The target is a YjbQ family protein.

Target sequence: MLRSIKVRTSKEFEIVDITDEVEKIVRESNVKSGLVVVFTRHTTTALTINENESGLKRDLEELLGKLVPKGMGYMHDRIDNNAHSHLRGILIGPSLTIPVEDGRLLLGTWQSILFIELDGPRTREVYVKVCEC

Starting nanobody, numbered sequentially along the chain: QVQLVESGGGLVQAGGSLRLSCAASGFTSSIRIMAWFRRAPGKEREFVAAIRVRSGLTFYTDSVKGRFTISRDHAKNTVSLQMNSLRPEDTAVYYCAAYVLDPVTNDTVDYWGQGTRVTVSA

Computed backbone of the complex, before any changes:
Amino acid sequence: MLRSIKVRTSKEFEIVDITDEVEKIVRESNVKSGLVVVFTRHTTTALTINENESGLKRDLEELLGKLVPKGMGYMHDRIDNNAHSHLRGILIGPSLTIPVEDGRLLLGTWQSILFIELDGPRTREVYVKVCEC
Amino acid sequence: QVQLVESGGGLVQAGGSLRLSCAASGFTSSIRIMAWFRRAPGKEREFVAAIRVRSGLTFYTDSVKGRFTISRDHAKNTVSLQMNSLRPEDTAVYYCAAYVLDPVTNDTVDYWGQGTRVTVSA
């Protein structure tokens, strides 16, 4: 089963918690045991799983700004001036794979599914594929 | 805003049982996690148990596994902690917590009850 989530972002950098939307898609799939793939096709976005805590999210933005500053003479900036957004996306990654057990998404107590906007504001689309296995 | 009210605390002898209850009111539709924490005298607040509201998955600290059971009554917006085989070291003030996703900020906001005292005598 393949579904998508529409995410409207309001800032250049933004972390959006999509856990509830993914959990809903898993429930609607009626898959008891299997995998969920969460995937972004936008090259200036990323996906991760961690705690949705405001300090941690600020620390991540700050870390990315230190590791991949805007405007450091990147070759990709000859095409668009957003190479830092692409590179940050490459460091984090575009997909997640999460087990489904007993019809439930197998997240730990404090885990959230986080969609990361790296070059917003934009309307984005995140794919969710649920497979029985 | 979410308001949490704990009940069911009291004095019980070792080996006994208590059932704690936490009633949630206010903006309860956005609650994602309900949890119990405890604070023993002279110690820091520690995690006891949690339930992820939508999935129903439950989590327990090691010292209470097999003795405590967290459950949720969806119709009443109530989370309970059934505490069996109580030990003197379970003596603490027990706090209910709710973790809510704020749709405006996309941050998790935690709400806490006032606590209910549990005393387990030898």

All structures and binding effects described here are computed, not measured.

## Design 1: L101K and D107L

The starting nanobody is our first reference. In its CDR3, L101 rests against target D17, while D107 touches target S54 and forms a salt bridge with K57. L101K with D107L may render the binder far less potent, by prediction. No reliable pose emerges, so the lost salt bridge is only one suspect. Neither change is kept.

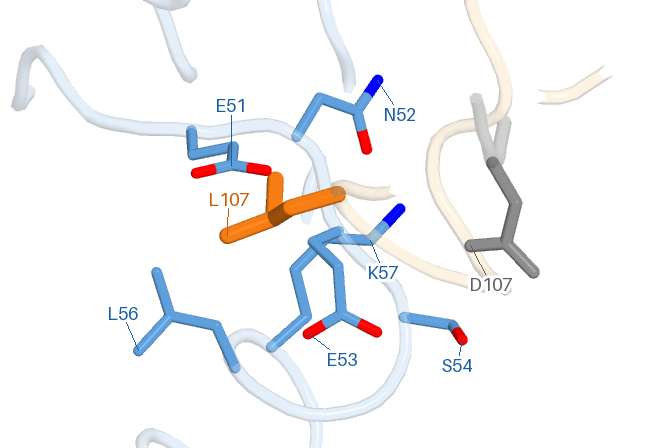
D107L overlaid on the reference pose near target S54 and K57, with the old side chain gray, the new one orange and target residues blue. Only one of the repeated predictions is pictured each time, with dashes for its possible hydrogen bonds; some don't hold up in repeat predictions, and the text doesn't count them.

## Design 2: R32L and Y99L

R32 in CDR1 pairs with the target's D17 and D20, and Y99 in CDR3 lies against target W110. For the R32L, Y99L variant, predicted affinity declines sharply, and the reference stands. The binder cannot be placed with confidence. Leucine offers neither a charge nor an aromatic ring, and either loss could be responsible.

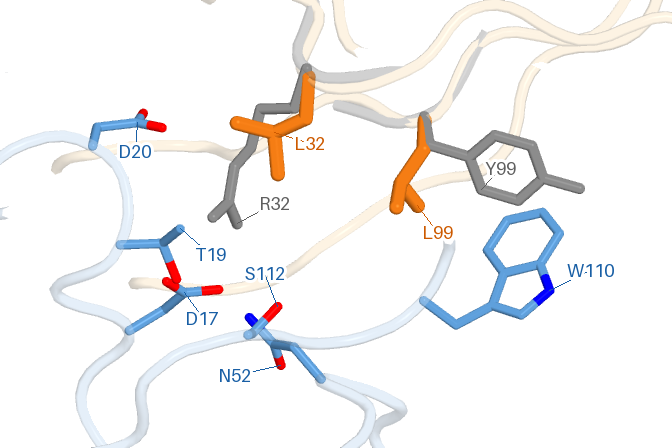
R32L and Y99L superimposed on the reference pose, with target D17, D20 and W110.

## Design 3: F59L

F59 in CDR2 covers G108 and T109 in a target loop. With F59L, modelled binding comes out much weaker than for the reference, with no dependable pose. Glycine leaves the backbone accessible, and a flat ring probably fits that surface better than branched leucine does. F59 stays.

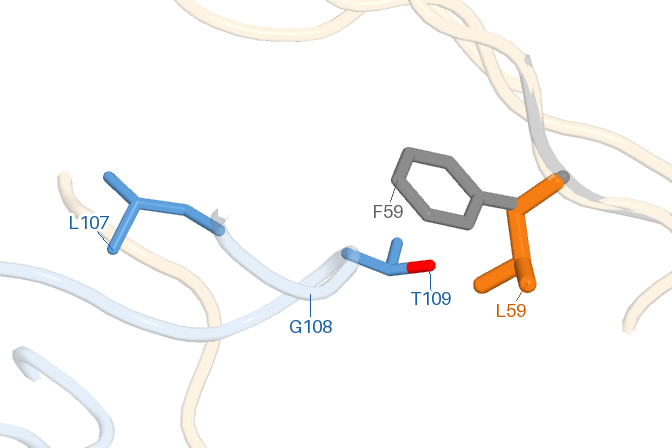
F59L laid onto the reference pose beside target L107, G108 and T109.

## Design 4: L101H

This change alone replaces the CDR3 leucine that touches target D17. My read on L101H, from the prediction: probably a large loss in affinity, so it is dropped. The binding geometry is uncertain, but a rigid, polar ring may be hard to accommodate against this target strand.

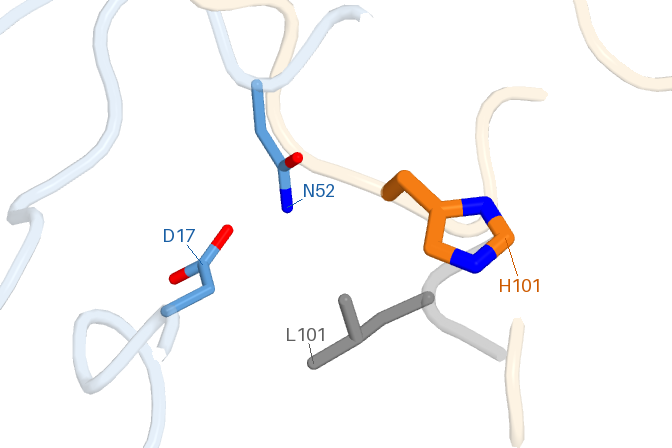
L101H on the reference pose, with target D17 and N52.

## Design 5: S55G and T108P

S55 in CDR2 contacts target R104, and T108 in CDR3 hydrogen-bonds to the backbone of target N52. Carrying S55G and T108P, the binder is expected to bind far less readily, and both are discarded. There is no trustworthy pose to inspect. Proline removes a hydroxyl and a backbone NH, while glycine may loosen CDR2; either could hurt.

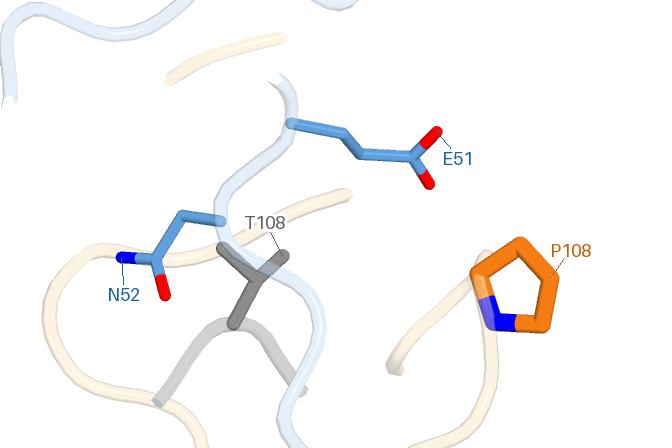
T108P overlaid on the reference pose next to target E51 and N52.

## Design 6: R52K

R52 in CDR2 forms a salt bridge with target E23, leans on L107 and hydrogen-bonds to the target backbone at G108, T109 and Q111. R52K modifies the binder, and its computed affinity falls, so arginine stays.

Lysine keeps the bonds to G108 and Q111 but merely touches T109, and it gives up L107 and E23, the latter now pairing with binder R54. Positive charge alone seems insufficient: arginine's broad guanidinium can probably reach more of the loop's carbonyls.

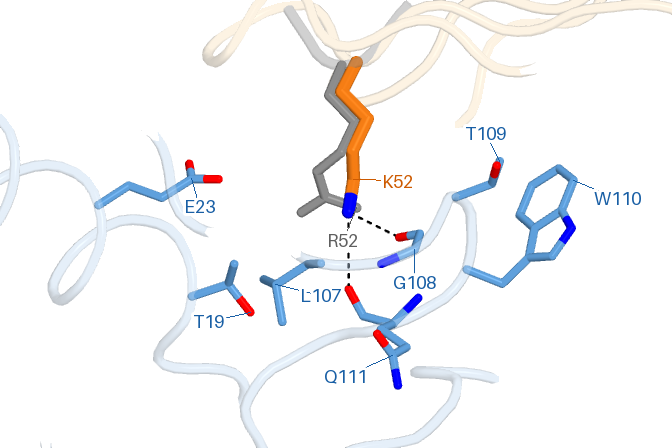
R52K among target E23, L107, G108, T109 and Q111.

## Design 7: R32T

Here binder R32, the partner of target D17 and D20, is changed on its own. The prediction is that R32T may leave the binder far less potent than the reference, which is retained. No convincing pose results. Threonine is short and neutral, and presumably leaves those carboxylates without a countercharge.

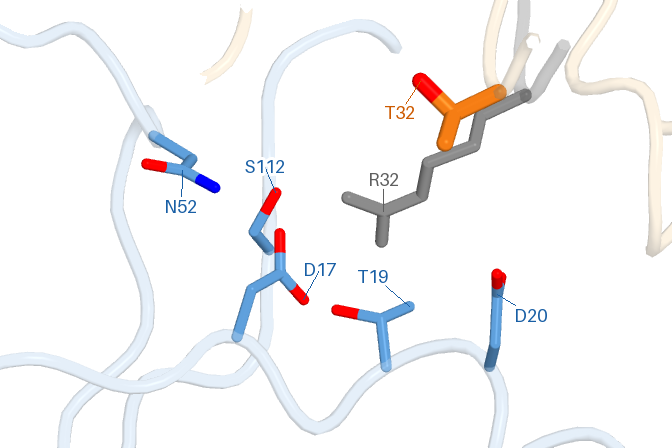
R32T with target D17, T19 and D20.

## Design 8: L101V and D107S

Binder L101 sits against target D17, and D107 meets target S54 and pairs with K57. For the L101V, D107S variant, predicted affinity improves, making this the new reference.

V101 only grazes target D17 and N52, while S107 still touches S54 and now hydrogen-bonds to K57. Elsewhere, binder R32 gains a hydrogen bond to target S112, and binder T108 a backbone-to-backbone bond with N52. Smaller side chains may let CDR3 settle more comfortably, though I cannot credit either change separately.

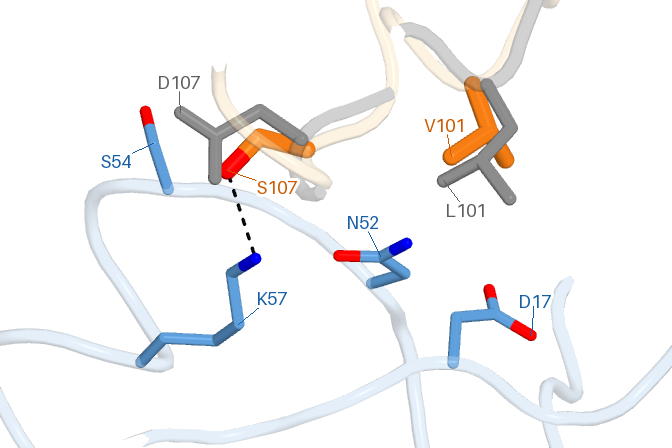
L101V and D107S with target D17, N52, S54 and K57.

## Design 9: L57F and S107Q

L57 in CDR2 lies along target R104, and binder S107 engages target S54 and K57. With L57F and S107Q, computed binding comes out weaker than for the reference, and neither is adopted.

F57 contacts target L106 as well as R104. Q107 keeps the K57 bond but leaves S54. Binder N106 picks up target V16 and D17 while losing its backbone bond to K57, and binder T108 loses its backbone-to-backbone bond with N52. Possibly the longer glutamine displaces CDR3, but phenylalanine may share the blame.

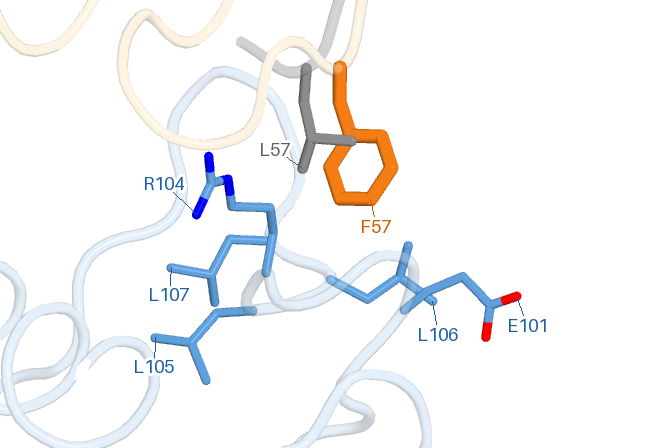
L57F near target R104 and L106.

## Design 10: R54K and S107Y

In the reference, R54 of CDR2 sits near the like-charged target R27, and binder S107 contacts target S54 and K57. I read the prediction for R54K with S107Y as a probable steep loss in affinity; the reference holds. The pose is unresolved. Lysine would preserve the repulsion, and tyrosine may be too bulky for the serine's place.

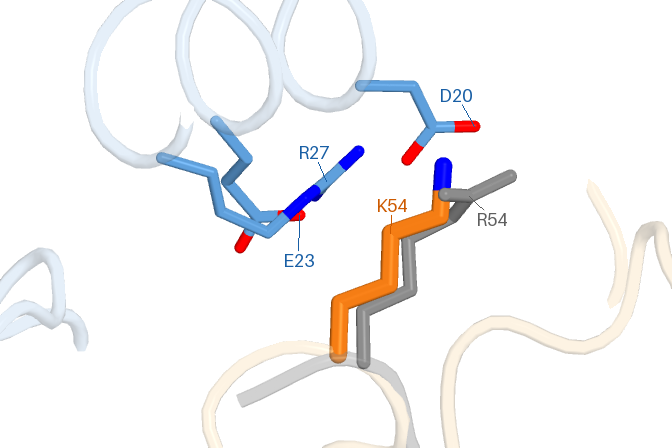
R54K with target D20, E23 and R27.

## Design 11: S107R

This time only the binder serine facing target S54 and K57 changes. Bearing S107R, the binder is predicted to bind much less readily, so serine remains. Without a credible pose I can only infer that a long cation beside K57 brings crowding, repulsion or both.

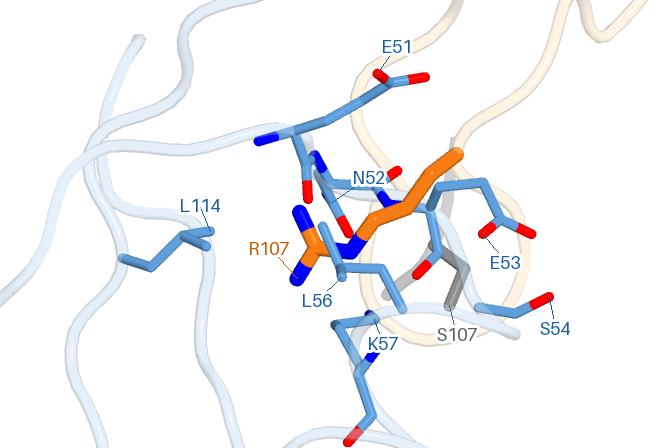
S107R superimposed on the reference pose, near target N52, S54 and K57.

## Design 12: L57T and N106S

Binder L57 touches target R104, and N106 in CDR3 uses its backbone to hydrogen-bond with target N52 and K57. Once L57T and N106S are made, modelled affinity falls steeply, and both are set aside. No firm pose is found. Threonine may cover R104 poorly; serine could in principle keep the backbone bonds, so those contacts offer no clear explanation.

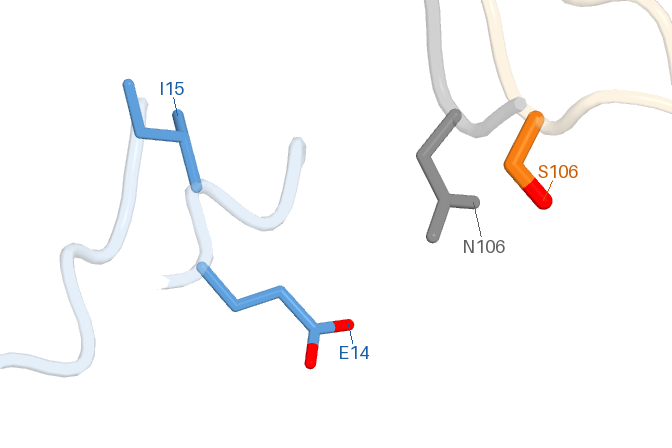
N106S laid onto the reference pose, with target E14 and I15.

## Design 13: R32H

Binder R32 now bonds to target S112 as well as bridging D17 and D20. R32H may render the binder far less potent, according to the computation, and is not kept. The binder's placement is unreliable. Histidine is shorter than arginine and mostly neutral, so, like threonine and leucine, it probably cannot satisfy the acidic patch.

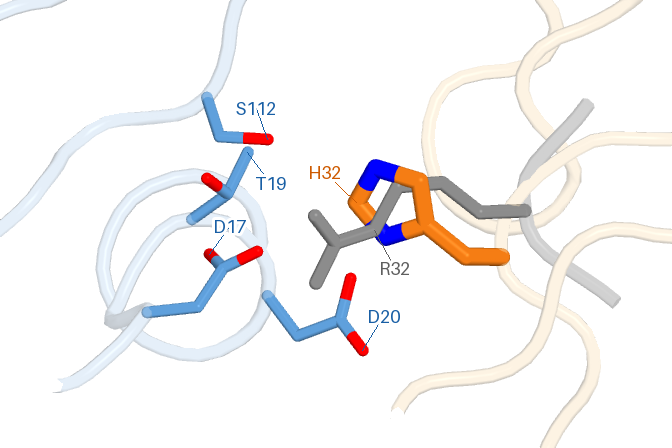
R32H with target D17, T19, D20 and S112.

## Design 14: R54F

Binder R54 lies close to R27 on a target helix. For the R54F variant, expected affinity improves, and it becomes the reference.

F54 lies across target E23, K24 and R27, and its backbone hydrogen-bonds to R27. The likely benefit is relief of charge repulsion, together with a ring resting on the aliphatic stems of these side chains. Binder R52 loses its salt bridge to E23, apparently an affordable price.

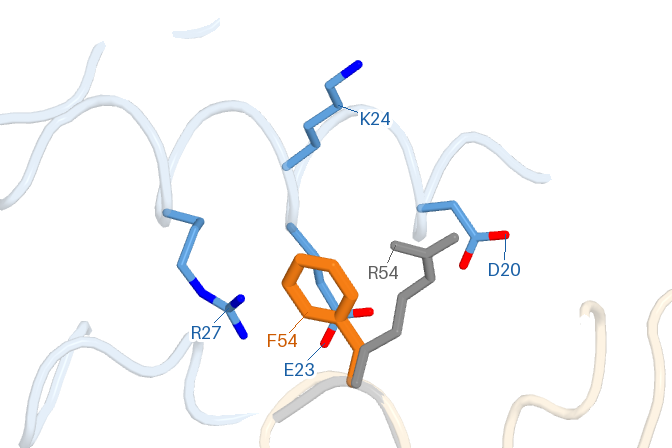
R54F beside target D20, E23, K24 and R27.

## Design 15: A50N and Y99L

A50 in CDR2 just brushes target T109, and binder Y99 rests on target W110. With A50N and Y99L, predicted binding comes out far weaker, leaving the reference unchanged. No well-defined complex emerges. Both designs containing Y99L fare badly, suggesting that W110 prefers an aromatic neighbour, but neither isolates that change, and asparagine might itself crowd T109.

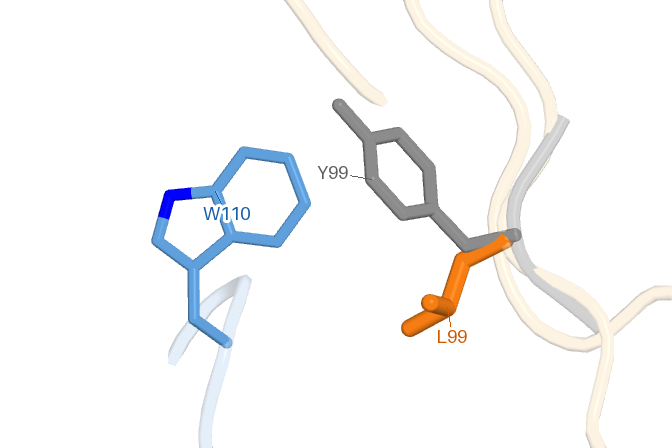
Y99L overlaid on the reference pose against target W110.

## Design 16: S30G and T108I

S30 in CDR1 has no persistent target contact, while binder T108 hydrogen-bonds to the backbone of target N52 through both side chain and main chain. My read on S30G with T108I: probably a gain in predicted affinity. Both are carried forward.

I108 keeps the main-chain bond and trades the hydroxyl's bond for packing against N52. Binder I33 gains contact with target T109, and binder N106 loses a bond to the backbone of target I15. Isoleucine's packing is a plausible cause, but G30, still without a lasting contact, could act by reshaping CDR1.

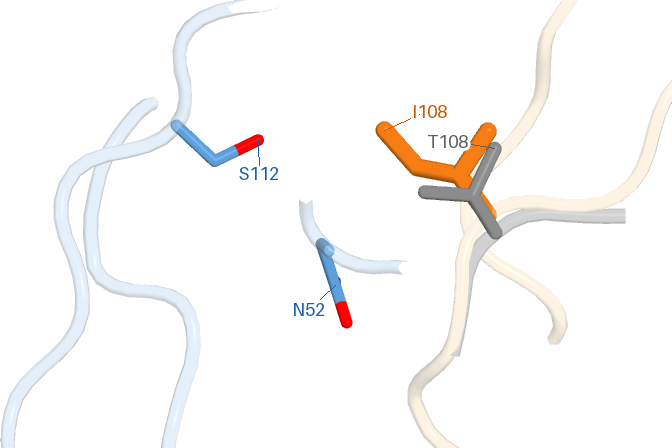
T108I with target N52 and S112.

## The best design and what the target wants

Design 16 is the best overall, with predicted binding far better than the start's. It combines S30G, R54F, L101V, D107S and T108I, and its interface is modelled with confidence.

Final sequence: QVQLVESGGGLVQAGGSLRLSCAASGFTSGIRIMAWFRRAPGKEREFVAAIRVFSGLTFYTDSVKGRFTISRDHAKNTVSLQMNSLRPEDTAVYYCAAYVVDPVTNSIVDYWGQGTRVTVSA

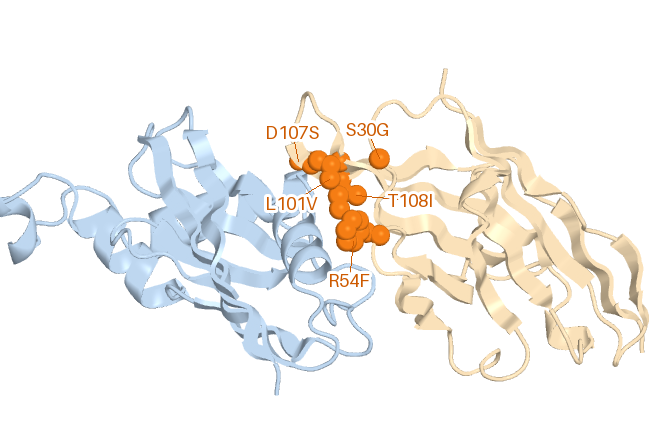
The whole final complex, with the target pale blue, the binder pale orange and side chains that differ from the start as orange spheres.

The predictions favor arginine at binder position 32, facing target D17 and D20, and at 52, bonding to the backbone of the target loop from G108 to Q111. They favor phenylalanine at 59, over that same loop, and at 54, where a positive charge would face target R27. Single changes support each of these. Target W110 is surrounded by binder I33, F37, F47 and Y99, a hydrophobic cluster that looks worth preserving, although only Y99 is varied, and never alone.

In CDR3, the predictions favor compact valine at 101, serine at 107 and isoleucine at 108, with the backbone bonds from binder 106 and 108 to target N52, and from 106 to K57, intact. These preferences come from paired changes and are less certain individually. The changes to avoid in the binder are short neutral residues at 32, lysine at 52, leucine at 59, histidine at 101 and arginine at 107, and probably also other large residues at 107 and proline at 108.